Engineer: This site mixes exposed hydrophobic side chains with acidic and polar ones, so a binder has to cover greasy surface without stranding charges away from water. The target is a DUF2969 domain-containing protein from Pediococcus, and the binder is an antibody Fv, numbered sequentially along each chain.

Target sequence: MSRKEKKFAIEVKETNNNGTTVNEVYVNQRMIGQISQVNDKNWVASNQSGEMRVKSIDEGIQWIIAEFNLHSL

Starting design: VH: QVQLVQSGAEVKKPGSSVKVSCKASGGDFMRSAINWVRQAPGQGLEWMGGIIPGIDIVWYAQKFQGRVTITADKSTSTAYMELSSLRSEDTAVYYCARLKRLKSLPYTDGEVWGQGTTVTVSS VL: QSVLTQPPSASGTPGQRVTISCSGSSSNIRNTHVNWYQQLPGTAPKLLIYDDDERPSGVPDRFSGSKSGTSASLAISGLQSEDEADYYCAALELKTLTYVFGGGIKLTVL

Here is the predicted structure of the unmutated complex.
């Protein structure tokens, strides 16, 4: 049995896009959303359906996962 | 409100496995993350992993990758944590918890911990 | 060895103000929300502060949280004997996508 649950694994990858830090959120290697930094204290989490202003990267991750969970039901 | 009730204490031999249950009542089991945290005697808190039952998203701390399996039974609103290849240093109290969600999310803001399950690994 | 560093102990006398610190990095405290937990002997941890500085219902307002850069602080004013407990900071570590607790600090009320 594989040690990883590859079908439902969560990954977060940090990239830099023209000086803007972006954290991409993946489930099973499929990107489901991203978090872009606006300033020192503010971020925007987004997916294909919309976006949400958040105060931390983990808040953005949680919003993206929660939106993905809602769509699945 | 939300309650988490865990299975009873266990005594295990080295090399065996243990499976601890965590039954949720109240709240939204399908969308809530259930986390597992352990505490060895006289030691601090150590996060092991978690699950979102509705979409079977699991994630594990690297330290436990390969030895821990976290699952959920949606029909009974019960999460499980199984730890294999037990060693004496796995002796600990094991907690399940629904950790506080951020206020910007649509869910309730309550945080809930189970009562803990003592697992003793000895020969 | 914890990613989040706390001193091992602190002390105060009844009525005083005590500040408990937690040091981390940009991959946790700076860019994520910090929570604080109180643990009384023989009990499960109890959430005291979430989202850096918010108090759950039922937590007295003499408990307060703050964050500056890569450091977080829990302040307890009007210290009481019942505040004698272990205190943990906690945050998500982005480099490993794992939730981490500080090593804990034993607060003694003299």
């Amino acid at each position: 049995m594989s040690r990883k649950e590859k079908k439902f694994a969560i990954e977060v990858k940090e990239t830099n896009n023209n000086g803007t830090t972006v954290n991409e959120v993946y489930v099973n290697q499929r990107m489901i959303g991203q978090i872009s930094q606006v300033n020192d204290k503010n971020w925007v989490a987004s997916n294909q359906s919309g976006e949400m202003r958040v105060k931390s990267i983990d808040e953005g991750i949680q919003w993206i996962i929660a939106e993905f969970n809602l769509h699945s039901l | 409100q939300v309650q988490l009730v865990q299975s009873g204490a266990e005594v295990k031999k080295p090399g065996s496995s243990v499976k601890v249950s965590c039954k949720a009542s109240g709240g939204d089991f399908m969308r809530s993350a259930i986390n597992w945290v352990r505490q060895a005697p006289g030691q601090g808190l150590e996060w092991m992993g978690g699950i979102i039952p509705g979409i079977d998203i699991v994630w594990y701390a690297q330290k436990f990758q390969g030895r821990v399996t976290i699952t959920a039974d949606k029909s009974t609103s019960t999460a499980y944590m199984e730890l294999s290849s037990l060693r004496s240093e796995d002796t600990a109290v094991y907690y399940c918890a629904r950790l506080k969600r951020l206020k910007s999310l649509p869910y309730t803001d309550g945080e809930v911990w189970g009562q803990g399950t003592t697992v003793t690994v000895s020969s | 060895q914890s990613v989040l560093t706390q001193p091992p102990s602190a002390s105060g006398t009844p009525g005083q103000r005590v500040t408990i610190s937690c040091s981390g990095s940009s991959s946790n405290i700076r860019n994520t929300h910090v929570n604080w937990y109180q643990q009384l002997p023989g009990t499960a941890p109890k959430l005291l502060i979430y989202d850096d500085d918010e108090r759950p219902s039922g937590v007295p307002d003499r408990f307060s949280g703050s964050k500056s850069g890569t450091s977080a602080s829990l302040a307890i004013s009007g210290l009481q004997s019942e505040d004698e407990a272990d205190y943990y900071c906690a945050a998500l570590e982005l480099k490993t996508l794992t939730y981490v607790f500080g090593g804990g600090i034993k607060l003694t009320v003299l």

Analyst: Every structure and binding effect we discuss is computed, with none measured.

Engineer: What does heavy-chain L102E do?

Analyst: It is predicted to destabilize the complex severely. This CDR-H3 leucine rests against target E59 and Q62, whereas the variant has no reliable binding pose. A carboxylate beside E59 probably brings repulsion. The starting design remains the current lead.

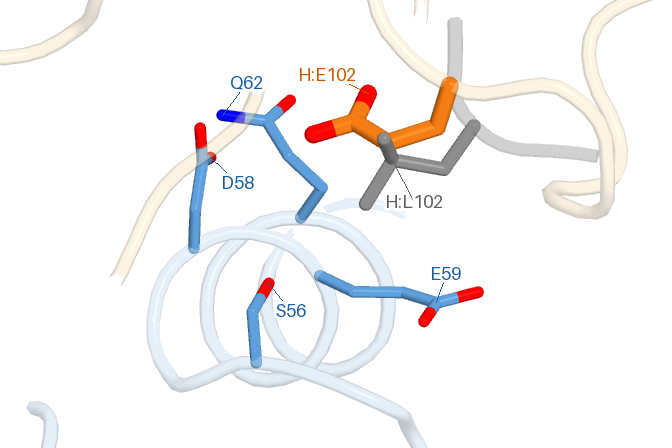
Heavy-chain L102E, with the old side chain gray, the new one orange and target S56, D58, E59 and Q62 blue. Here and below, any dashes link polar atoms that lie close in one sampled model; only those that persist from model to model count as bonds in the text.

Engineer: And heavy-chain L105G, in the same loop?

Analyst: The predicted effect is strongly negative. Leucine contacts target Q62 and W63; glycine holds no consistent contact, and the pose changes. Lost packing and a more flexible backbone could both contribute.

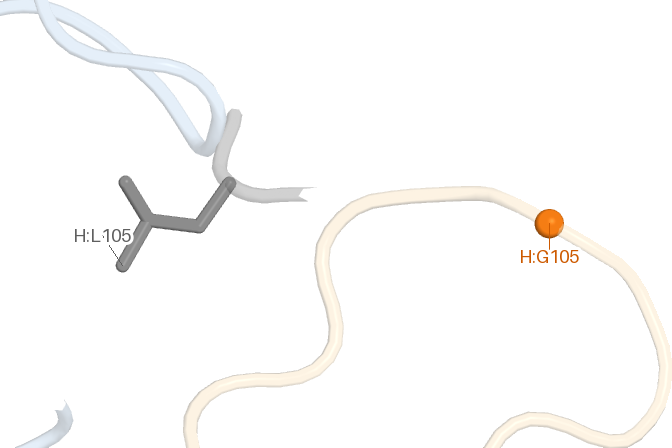
Heavy-chain L105G, with the old binder laid onto the new pose.

Engineer: What about heavy-chain L102Y?

Analyst: It is computed to be favorable and becomes the current lead. Tyrosine keeps the contacts with target E59 and Q62 and adds packing and a hydrogen bond with D58. Contacts elsewhere shift too, but a neutral donor plausibly suits this acidic patch where glutamate does not.

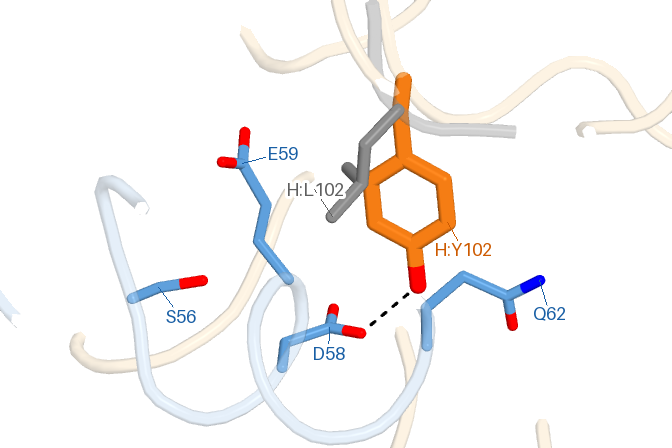
Heavy-chain L102Y with target S56, D58, E59 and Q62.

Engineer: How does heavy-chain I57S fare in CDR-H2?

Analyst: It is predicted to be very damaging. Isoleucine lies against target I10, a strand residue, and the serine variant cannot be placed with confidence. Serine is likely too small and polar to cover that surface.

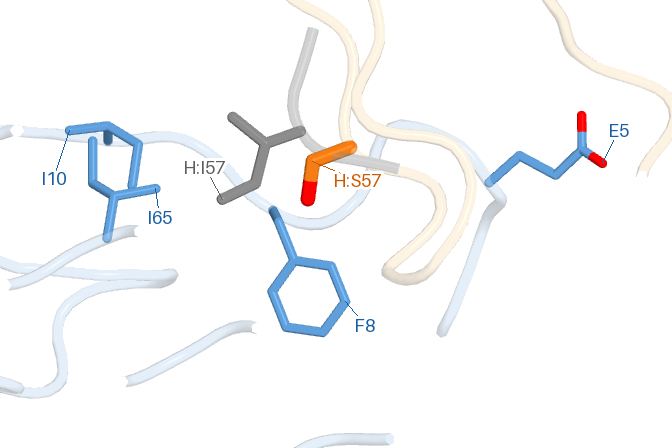
Heavy-chain I57S laid onto the earlier pose, with target E5, F8, I10 and I65.

Engineer: Back in CDR-H3, what about heavy-chain K103F?

Analyst: It is predicted to stabilize the complex and is carried forward. Lysine has no steady partner, while phenylalanine meets target I10, I61 and I65. Burying these isoleucines probably explains the gain, even though heavy-chain Y102 loses its contacts with target D58.

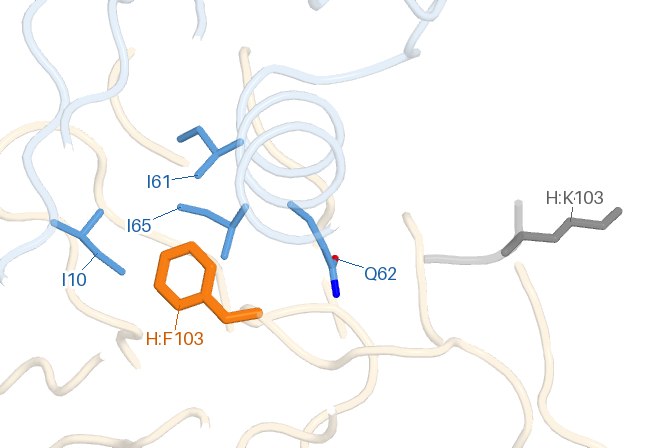
Heavy-chain K103F with target I10, I61, Q62 and I65, the old binder laid onto the new pose.

Engineer: What happens with light-chain N31Y in CDR-L1?

Analyst: The replacement is computed to be unfavorable. Both residues touch target W43 and I57 and share a backbone hydrogen bond with the latter. A hydrogen bond to target Q62 moves from heavy-chain S104 to F103, but the contacts offer no clear explanation.

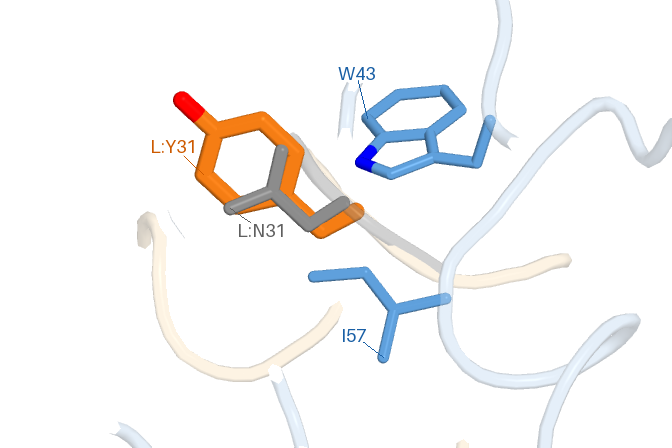
Light-chain N31Y with target W43 and I57.

Engineer: And heavy-chain D56N in CDR-H2?

Analyst: The predicted effect is neutral. Aspartate only grazes target F8. Asparagine contacts target K6, hydrogen-bonds to its backbone and pairs backbone to backbone with F8. These bonds may merely replace bonds to water. The current lead keeps aspartate.

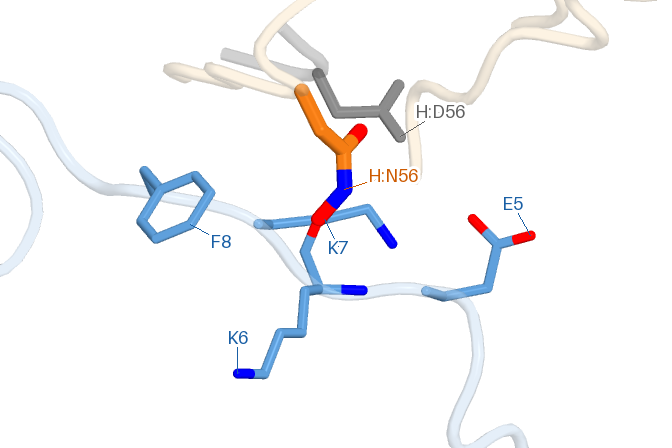
Heavy-chain D56N with target E5, K6, K7 and F8.

Engineer: What does light-chain L97G do in CDR-L3?

Analyst: It is predicted to destabilize the complex greatly. Leucine covers target I10 and V12, and with glycine no dependable pose emerges. Removing the side chain presumably leaves this hydrophobic face of the strand uncovered.

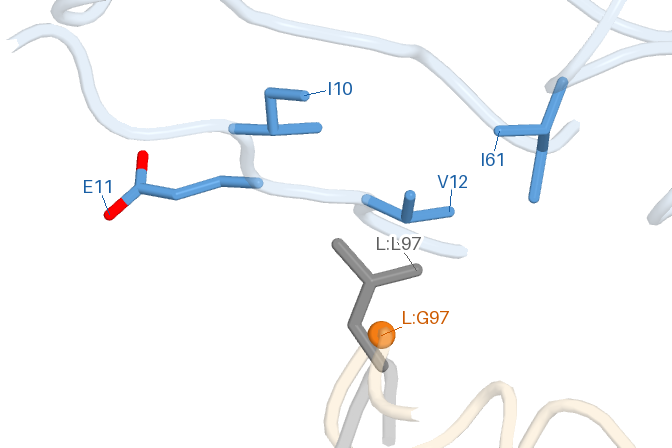
Light-chain L97G with target I10, E11, V12 and I61.

Engineer: And nearby light-chain L94F?

Analyst: The predicted effect is negative. Either side chain contacts target I57. Light-chain K95 gains a salt bridge with target E14, but heavy-chain F103 loses target I10, suggesting that the larger ring disturbs neighboring packing.

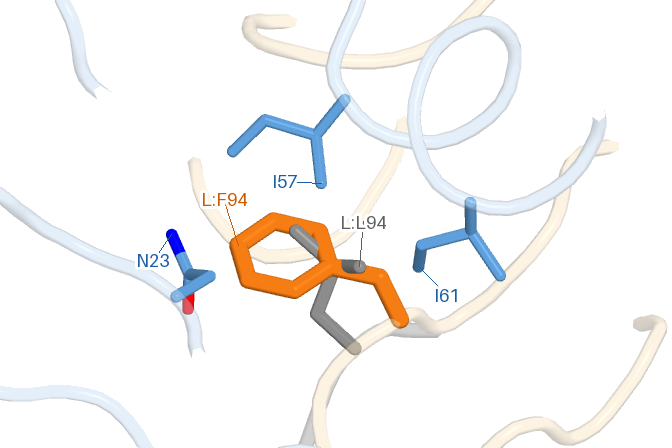
Light-chain L94F with target N23, I57 and I61.

Engineer: How about light-chain H33E in CDR-L1?

Analyst: It is computed to be highly unfavorable. Histidine hydrogen-bonds to target S56 and E59, with a backbone hydrogen bond to D58. Glutamate keeps the S56 and D58 bonds but loses the one to E59 and sits close to both acids. Repulsion is the likely cost.

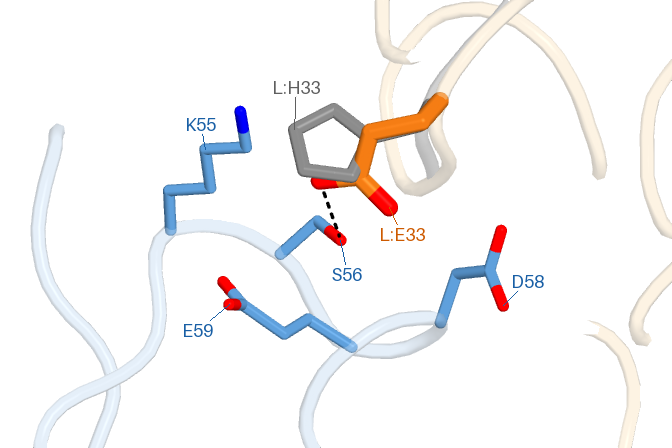
Light-chain H33E with target K55, S56, D58 and E59.

Engineer: What about light-chain L97K?

Analyst: It is predicted to be severely damaging. Leucine's packing against target I10 and V12 gives way to an uncertain pose. Together with the glycine variant, this suggests that the position needs nonpolar bulk, which a long charged side chain cannot supply.

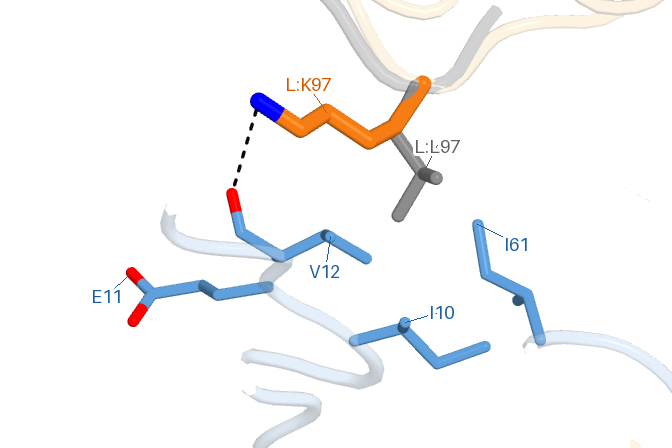
Light-chain L97K with target I10, E11, V12 and I61.

Engineer: What does heavy-chain R101H do in CDR-H3?

Analyst: It is predicted to be tolerated, without improving on the current lead. Arginine rests against target E59, while histidine only brushes Q62. The arginine contact apparently contributes little.

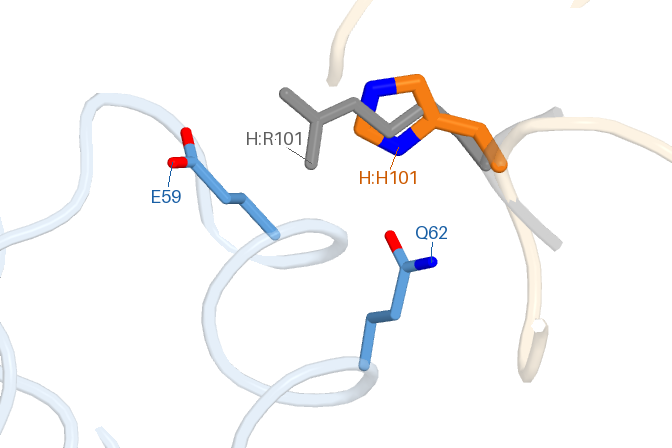
Heavy-chain R101H with target E59 and Q62.

Engineer: And heavy-chain R101Y?

Analyst: The predicted effect is again neutral, so arginine stays. Tyrosine also trades target E59 for a glancing contact with Q62. Positive charge seems dispensable here despite the nearby acid.

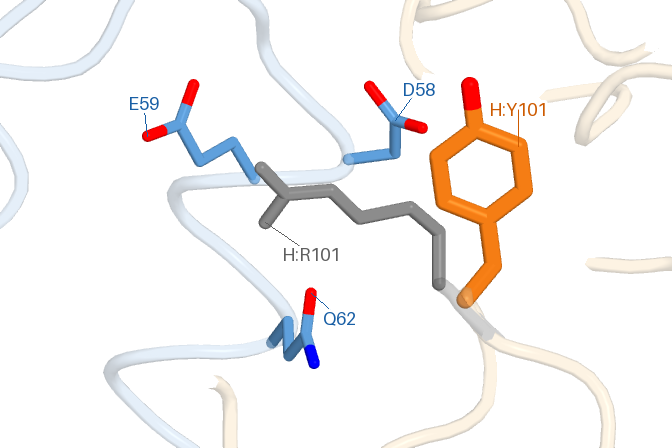
Heavy-chain R101Y with target D58, E59 and Q62.

Engineer: What about heavy-chain S104L together with light-chain T32N?

Analyst: The pair is predicted to be advantageous, and both enter the current lead. In CDR-H3, serine's backbone hydrogen bond to target Q62 gives way to a faint leucine contact. In CDR-L1, asparagine keeps threonine's packing against target D58 and adds a hydrogen bond to its backbone. That bond may help, but neither replacement is seen alone, so neither can take the credit.

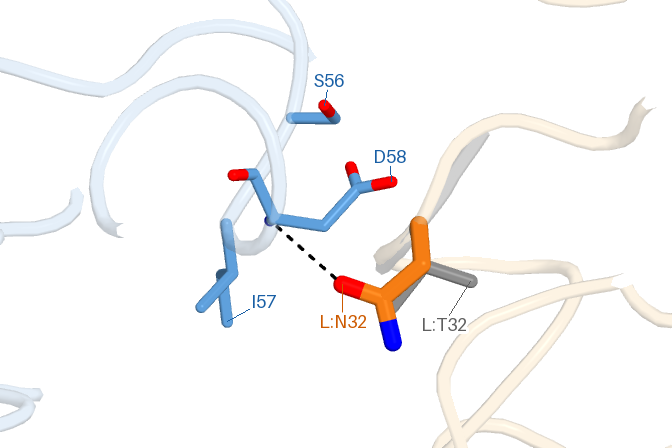
Light-chain T32N with target S56, I57 and D58.

Engineer: How do light-chain N31M and H33Y fare together?

Analyst: Their predicted effect is strongly negative. The original residues engage target W43 and the stretch from K55 to E59 through packing and hydrogen bonds, while the variant has no trustworthy pose. Bulkier side chains may not fit that network, though their effects cannot be separated.

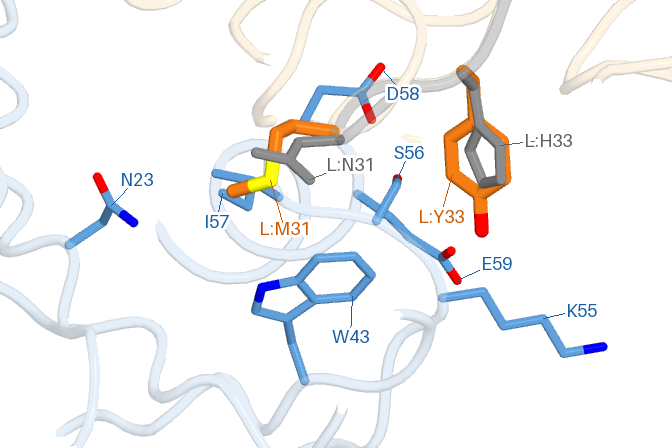
Light-chain N31M and H33Y laid onto the earlier pose, with target N23, W43 and K55 through E59.

Engineer: What about heavy-chain R31D in CDR-H1?

Analyst: It is predicted to be tolerated, and the current lead is unchanged. Arginine only skims target N69, L70 and L73, and aspartate has no lasting contact. The position is probably too peripheral for charge reversal to matter.

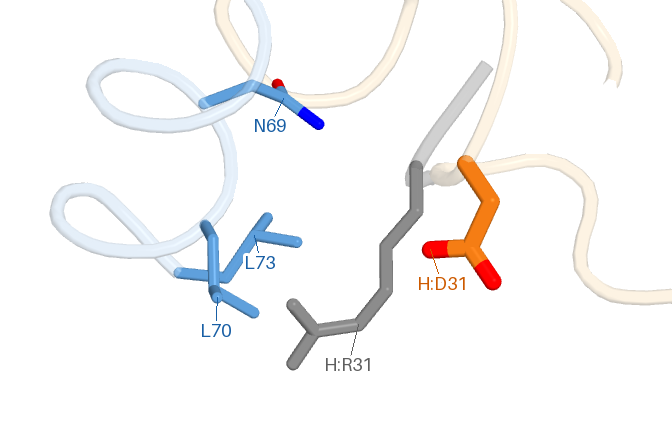
Heavy-chain R31D with target N69, L70 and L73.

Engineer: And heavy-chain F103Y?

Analyst: It is computed to be about neutral, so phenylalanine stays. Phenylalanine contacts target I10 and I65, whereas tyrosine just grazes Q62. The contacts do not explain why this costs nothing, which cautions against crediting that packing alone for the advantage over lysine.

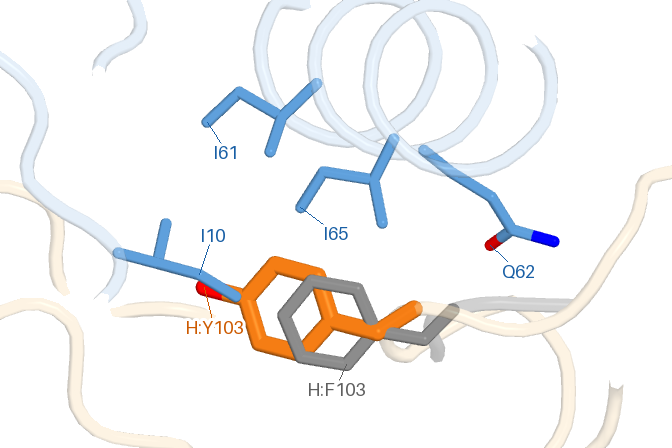
Heavy-chain F103Y with target I10, I61, Q62 and I65.

Engineer: What if heavy-chain R31D comes with light-chain L94V?

Analyst: That variant is predicted to destabilize the complex. Aspartate replaces arginine's faint contacts with a hydrogen bond to target N69, and valine, like leucine, touches target I57. Since R31D alone is neutral, the shorter valine is the likelier cause, although heavy-chain D56 also comes near the like charge of target E5.

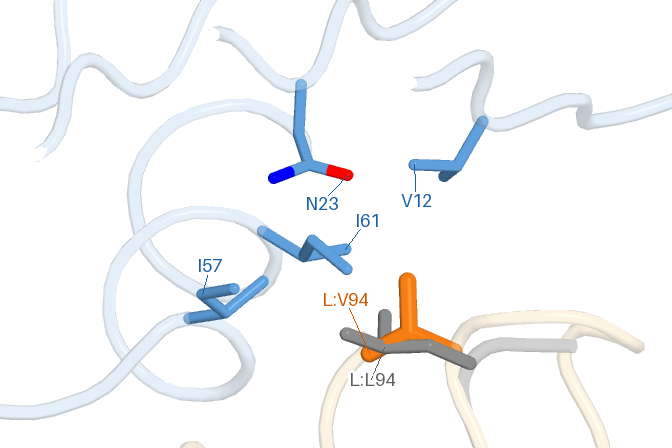
Light-chain L94V with target V12, N23, I57 and I61.

Engineer: Which design comes out best overall?

Analyst: The one carrying heavy-chain L102Y, K103F and S104L with light-chain T32N. It is computed to be far more favorable than the start, with a confidently modelled interface.

Final design: VH: QVQLVQSGAEVKKPGSSVKVSCKASGGDFMRSAINWVRQAPGQGLEWMGGIIPGIDIVWYAQKFQGRVTITADKSTSTAYMELSSLRSEDTAVYYCARLKRYFLLPYTDGEVWGQGTTVTVSS VL: QSVLTQPPSASGTPGQRVTISCSGSSSNIRNNHVNWYQQLPGTAPKLLIYDDDERPSGVPDRFSGSKSGTSASLAISGLQSEDEADYYCAALELKTLTYVFGGGIKLTVL

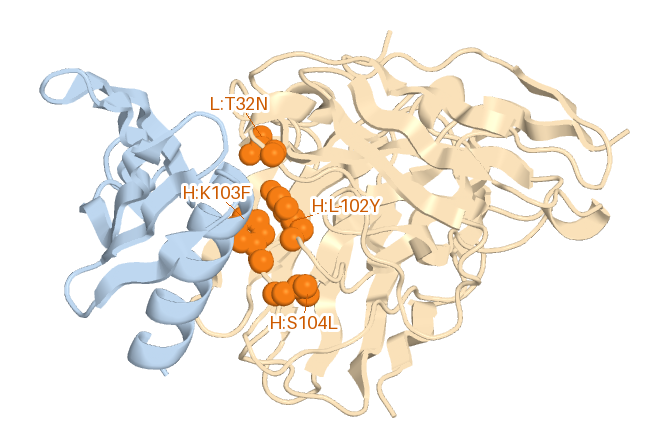
The final complex, with the target pale blue, the binder pale orange and side chains that differ from the start as orange spheres.

Engineer: So what does this target want from a binder?

Analyst: The predictions favor hydrophobic cover for target I10, V12 and I65, supplied by heavy-chain I57, light-chain L97 and heavy-chain F103, where tyrosine is also tolerated. They favor leucine over glycine at heavy-chain 105, against the helix, and leucine over phenylalanine and probably valine at light-chain 94, against target I57.

Around target D58 and E59, they favor hydrogen-bond donors: tyrosine at heavy-chain 102, histidine at light-chain 33 and asparagine at light-chain 32, the last supported only alongside heavy-chain L104. Heavy-chain 31, 56 and 101 look permissive for the replacements seen. The predictions argue against acids beside that acidic pair, small or charged residues over the hydrophobic strand, and extra bulk in place of light-chain N31.